# Mutations in a minibinder designed against a UBC core domain

The target was a UBC core domain-containing protein from the fish group Percomorphaceae, possibly represented here by a single domain. The site spanned strands, loops and nearby helices, where aromatic and valine side chains lay among several arginines.

Target sequence: AAENDKRVLQELKMLHCNPHPFFRVFPSESDLKFWRILMQGPPDTPYKRGVFELYSQFGPDYPAKPPVVRFVTRVYHCNVNSVGRICHNIFDRNYNAHITMREILEAVYGLLIIPEPDDPLDSILAEEFLTSRETYEREAERHTEETAGKSLDDIEKVNE

Starting binder, 64 residues: MDELLKKFFKSKKFQQFFKDMLEELGSEESKENDKPGTPAGKYQMKIFTDNFKEILESYLKKEQ

All structures and outcomes were computed, so each verdict reflects a predicted interface and not a measured affinity.

Binder helix 2 initially laid Phe17, Asp20 and Glu24 against the target loop around Val83, while Glu24 and Glu29 paired with target Arg70 and Arg85. Helix 4 ran from target Phe34 across Tyr55 and Val72 to Arg74. Each step mutated the baseline, meaning the best binder so far, and was compared with it. Residues belong to the binder unless assigned to the target.

Step 1. Histidine in place of Phe17, with valine in place of Ile47, was predicted to destabilize the complex. His17 gained a hydrogen bond to target Ser82 but lost the packing on target Val83. Val47 still met target Val72 and Val83 but no longer reached Tyr55. Reduced nonpolar contact at either position could explain the result.

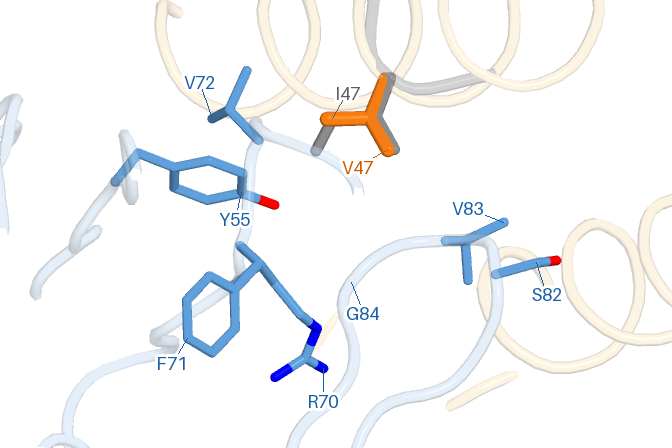
Valine (orange) in place of Ile47 (gray), with target residues including Tyr55, Val72 and Val83 in blue. Only one of the repeated predictions is pictured each time, with dashes for its possible hydrogen bonds; only those that persist from model to model count as bonds in the text.

Step 2. Histidine in place of Phe17 and phenylalanine in place of Lys46 were predicted to destabilize the complex greatly. The original residues had rested on target Ser82 and Val83, and on target Val72, respectively. The variant could not be placed reliably, so its contacts offered no explanation.

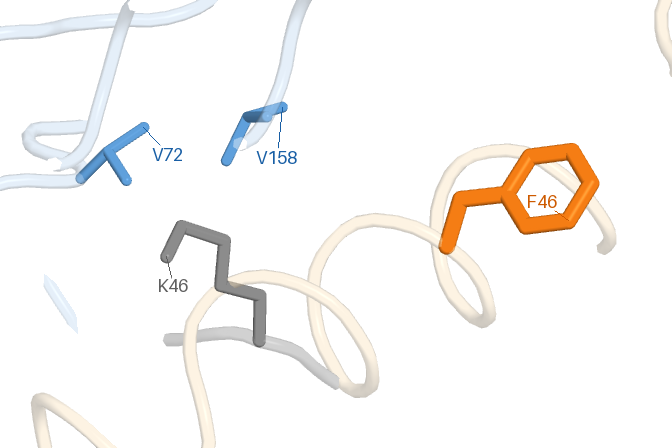
Phenylalanine in place of Lys46, overlaid on the baseline pose near target Val72 and Val158.

Step 3. Serine in place of Asp20, together with isoleucine in place of Lys46, gave a large predicted destabilization. Asp20 had hydrogen-bonded to both the side chain and backbone of target Ser82, which a shorter serine might not manage. With the new binding geometry uncertain, neither mutation could be singled out.

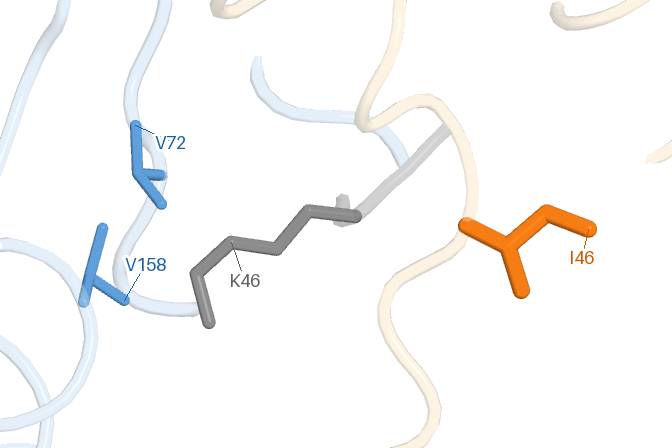
Isoleucine in place of Lys46, overlaid on the baseline pose beside target Val72 and Val158.

Step 4. Glutamate in place of Ile47 and leucine in place of Ile55 were predicted to destabilize the complex severely. No dependable arrangement emerged. Ile55 had made no lasting contact, whereas Ile47 had sat against target Tyr55, Val72 and Val83. Burying a carboxylate among those side chains would probably be costly.

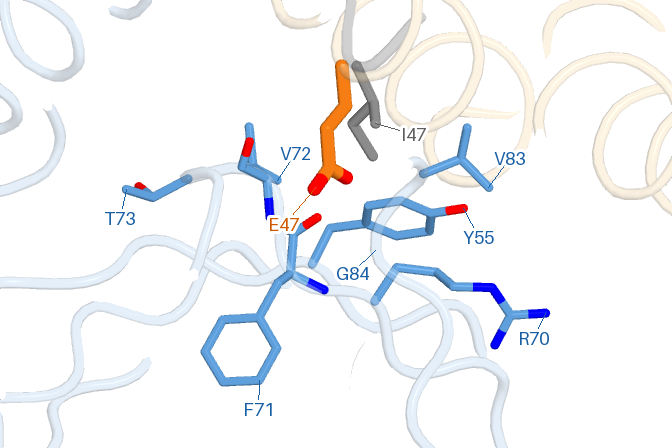
Glutamate in place of Ile47, superposed on the baseline pose among target Tyr55, Val72 and Val83.

Step 5. With lysine in place of Glu24 and methionine in place of Glu29, the complex was predicted to be strongly destabilized. Both glutamates had formed salt bridges with target Arg70 and Arg85. The variant's placement was unresolved, but removing both acids and adding a positive charge plausibly turned attraction into repulsion.

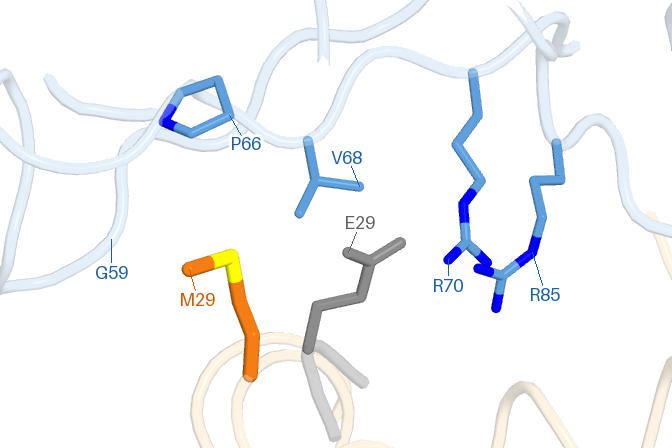
Methionine in place of Glu29, with target Val68, Arg70 and Arg85.

Step 6. Serine in place of Glu29 and leucine in place of Asp34, both in helix 3, left predicted stability about unchanged and were not kept. Ser29 only grazed target Val68, Arg70 and Arg85, and position 34 had no persistent contact in either form. The Glu29 salt bridges thus seemed dispensable here, although new hydrogen bonds from Gln44 to target Tyr55 and the Val83 backbone may have compensated.

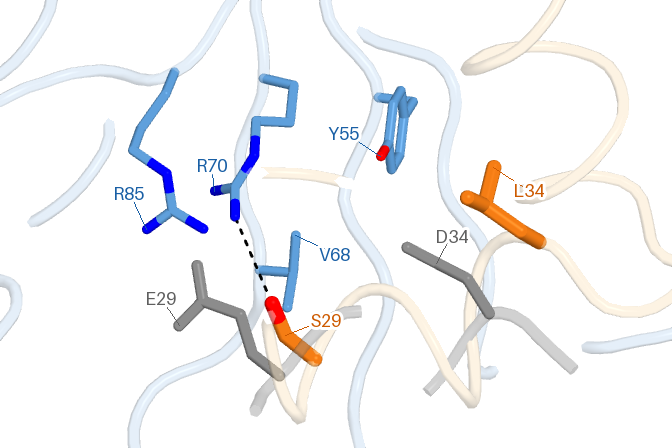
Serine in place of Glu29 and leucine in place of Asp34, with target Tyr55, Val68, Arg70 and Arg85.

Step 7. Proline in place of Lys12 and arginine in place of Tyr43 were predicted to destabilize the complex. Tyr43 had packed on target Phe34, Arg36, Tyr55 and Val72 and hydrogen-bonded to target Arg36 and Glu53. Arginine retained much of that packing and paired with target Glu53, but brought like charge near target Arg36. Pro12 made no regular contact and may have disturbed helix 2.

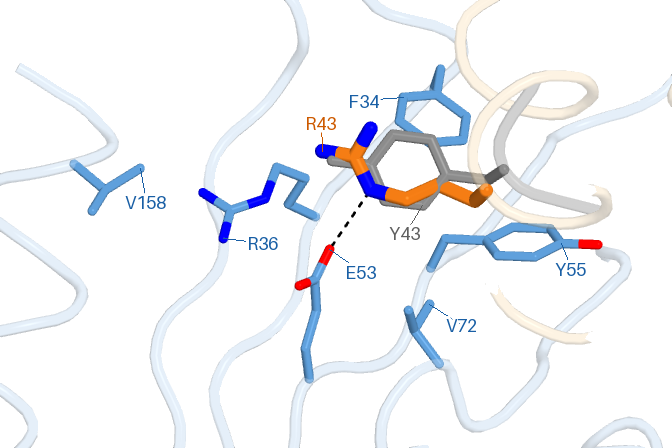
Arginine in place of Tyr43, among target Phe34, Arg36, Glu53, Tyr55 and Val72.

Step 8. Arginine in place of Lys12, with leucine in place of Ile55, was predicted to be roughly neutral, and the baseline stood. Arg12 packed against target Ile124, which lysine had only brushed, while position 55 remained uninvolved. Tolerance of Leu55 here pointed to Glu47 as the likelier problem in step 4.

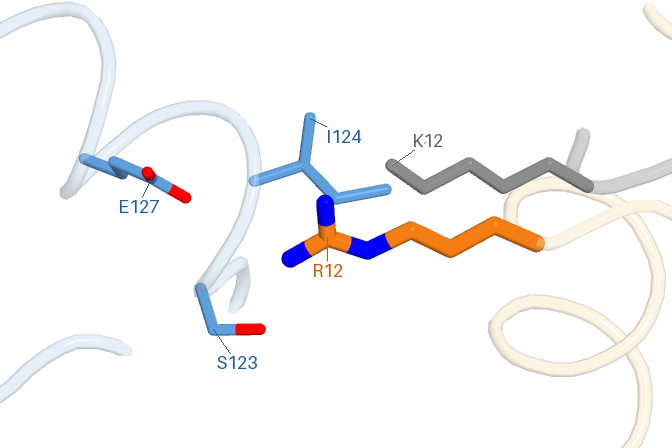
Arginine in place of Lys12, near target Ser123, Ile124 and Glu127.

Step 9. Aspartate in place of Asn33 and isoleucine in place of Glu54 brought a predicted destabilization. Position 33 made only glancing contact before and after. Ile54 still lay against target Arg74, but the salt bridge to it and the hydrogen bond to target His143 were gone. A nonpolar side chain may have suited this polar patch poorly.

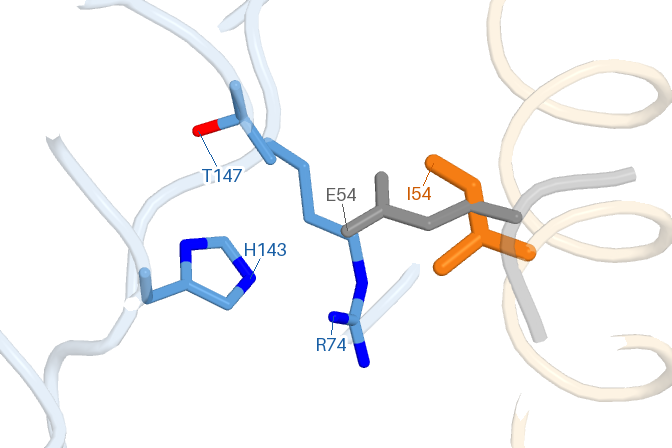
Isoleucine in place of Glu54, beside target Arg74, His143 and Thr147.

Step 10. Alanine in place of Glu29 and valine in place of Ile47 were predicted to destabilize the complex. Ala29 kept contact with target Val68 but gave up the salt bridges, and Val47 again fell short of target Tyr55. Steps 1 and 6 suggested, without proving, that shortening Ile47 mattered more.

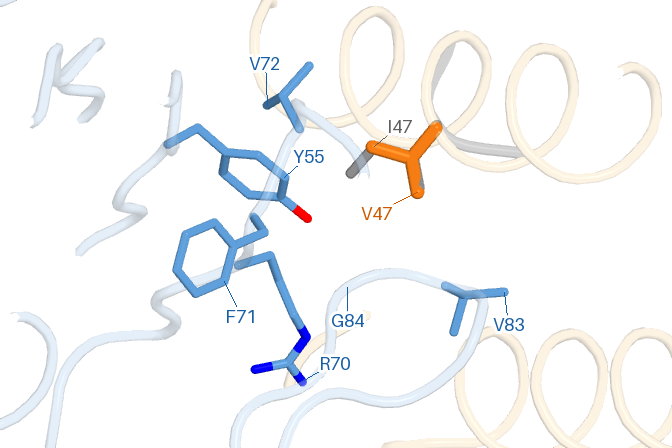
Valine in place of Ile47, with target Tyr55, Val72 and Val83.

Step 11. Glutamate in place of Lys46, combined with isoleucine in place of Glu54, was predicted to destabilize the complex greatly. Their predecessors had contacted target Val72, and target Arg74 and His143, respectively, but the variant had no trustworthy placement. The loss exceeded that in step 9, which shared Ile54, so an acid at position 46 may have added a penalty.

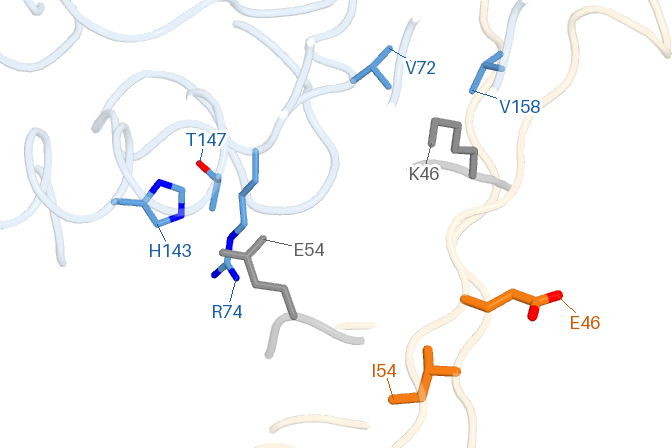
Glutamate in place of Lys46 and isoleucine in place of Glu54, overlaid on the baseline pose with target Val72, Arg74 and His143.

Step 12. Arginine in place of Lys46 and glutamine in place of Glu54 made little difference to predicted stability and were not adopted. Arg46 traded packing on target Val72 for a salt bridge with target Glu53. Gln54, like Ile54, retained only the packing on target Arg74. Either a neutral polar residue sufficed there, or the new salt bridge offset the lost bonds.

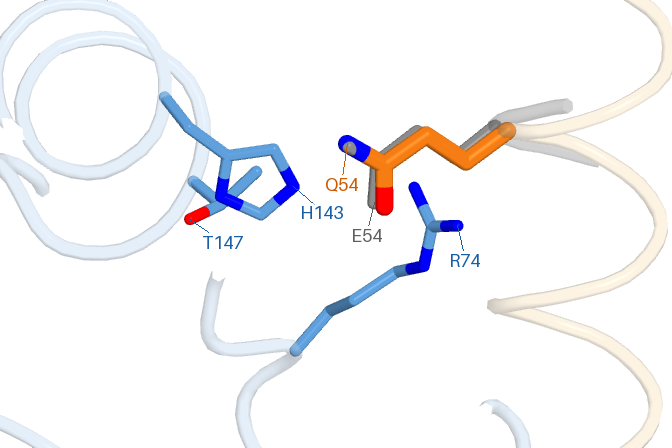
Glutamine in place of Glu54, near target Arg74, His143 and Thr147.

Step 13. Isoleucine in place of Glu29 and tryptophan in place of Phe48 were predicted to destabilize the complex strongly. Ile29 lost the contacts with target Val68, Arg70 and Arg85, while Trp48 rested on target Val83 as phenylalanine had. The bulkier ring may have shifted the binder, but the contacts alone did not explain so large a loss.

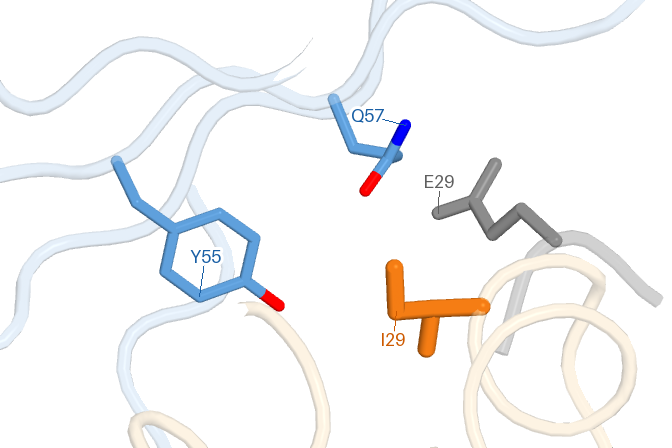
Isoleucine in place of Glu29, with the old binder overlaid on the new pose and target Tyr55 and Gln57 drawn.

Step 14. With tryptophan in place of Lys12 and tyrosine in place of Met21, the complex was predicted to be destabilized. Trp12 gained packing on target Ile124, and Tyr21, like methionine, scarcely reached target Val83. Gln16 lost its hydrogen bond to target Asp122, but that had also happened in the neutral step 12, leaving the cause unclear.

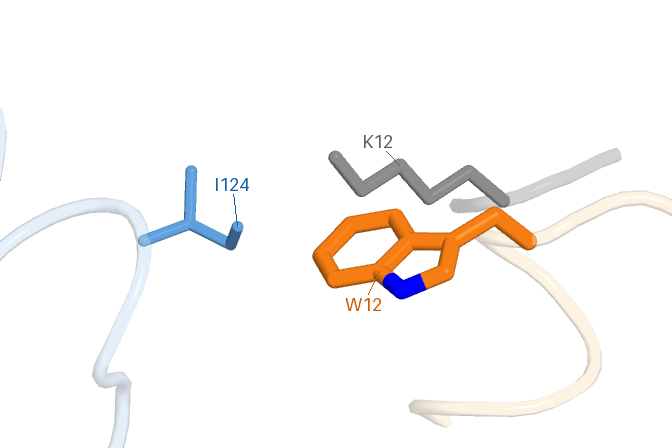
Tryptophan in place of Lys12, beside target Ile124.

Step 15. Serine in place of Thr38 and methionine in place of Phe48 were predicted to stabilize the complex, and both entered the baseline. Loop position 38 had no sustained contact either way, and Met48 preserved the packing on target Val83. Glu32 now met target Gln57, while Ala40 packed on target Tyr55 and Gln44 hydrogen-bonded to it. Some contacts of Ser27, Tyr43 and Lys46 lapsed. Flexible methionine may have let helix 4 settle better, though neither mutation was tested alone.

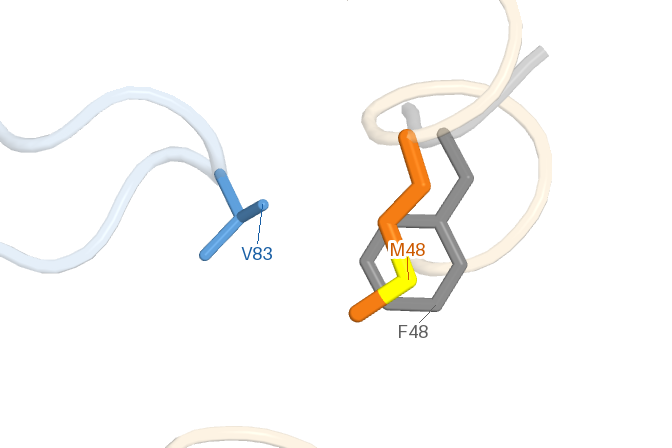
Methionine in place of Phe48, beside target Val83.

Step 16. Tyrosine in place of Asn33 and alanine in place of Asn51 were predicted to stabilize the complex further and were carried forward. Position 33 still only skimmed target Tyr55. Ala51 stayed against target Arg74 but lost asparagine's packing and backbone hydrogen bond at target Ser82, and Glu29 lost its salt bridge to target Arg70. These changes did not explain the gain, to which alanine's preference for helices may have contributed.

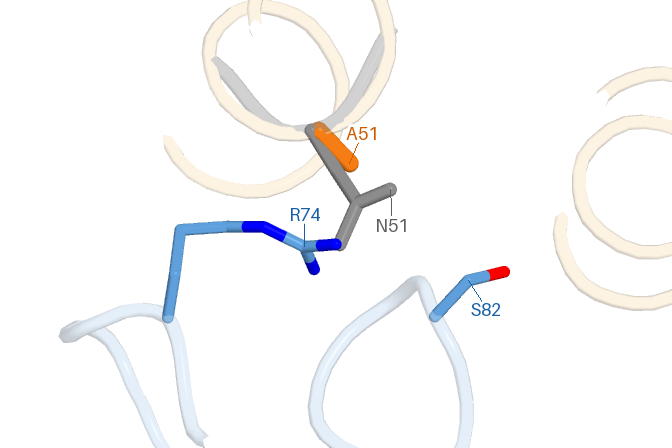
Alanine in place of Asn51, with target Arg74 and Ser82.

Step 17. Glutamate in place of Asp20 and isoleucine in place of Leu22 left predicted stability essentially unchanged, so the baseline was retained. The longer acid preserved the hydrogen bonds to target Ser82 and packing on target Asn81, but no longer met target Val83. Position 22 made no consistent contact in either form.

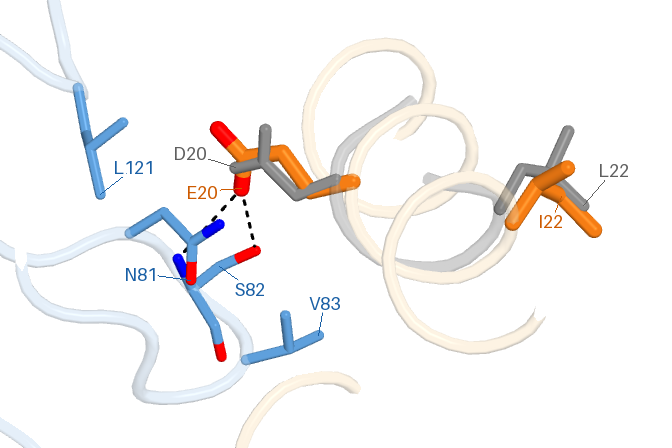
Glutamate in place of Asp20 and isoleucine in place of Leu22, with target Asn81, Ser82 and Val83.

The best design came from step 16 and carried Tyr33, Ser38, Met48 and Ala51. Its interface was modelled with confidence, and its complex was predicted to be far more stable than the starting one.

Final sequence: MDELLKKFFKSKKFQQFFKDMLEELGSEESKEYDKPGSPAGKYQMKIMTDAFKEILESYLKKEQ

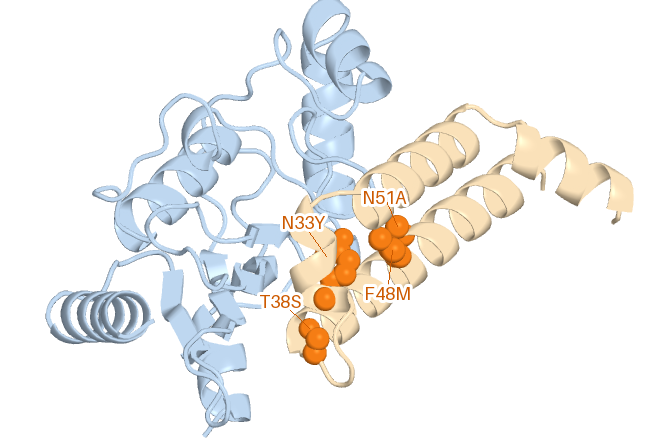
The final complex, with the target pale blue, the binder pale orange and the mutated side chains as orange spheres.

Overall, the predictions favored a nonpolar center on helix 4, with isoleucine at 47 spanning target Tyr55, Val72 and Val83, and tyrosine at 43 against target Phe34 and Arg36. Flexible methionine at 48 and small alanine at 51 were also favored, each alongside a partner mutation. On helix 2, the preferred arrangement kept phenylalanine at 17, an acid at 20 for target Ser82, and glutamate at 24 for target Arg70 and Arg85. Position 46 fared best with lysine or arginine, and position 54 with glutamate or glutamine. Disfavored variants carried a shorter or charged residue at 47, positive charge at 24 or 43, histidine at 17, tryptophan at 48, a nonpolar or acidic residue at 46, or a nonpolar one at 29 or 54. Because every mutation came in a pair, these positional preferences remained inferences.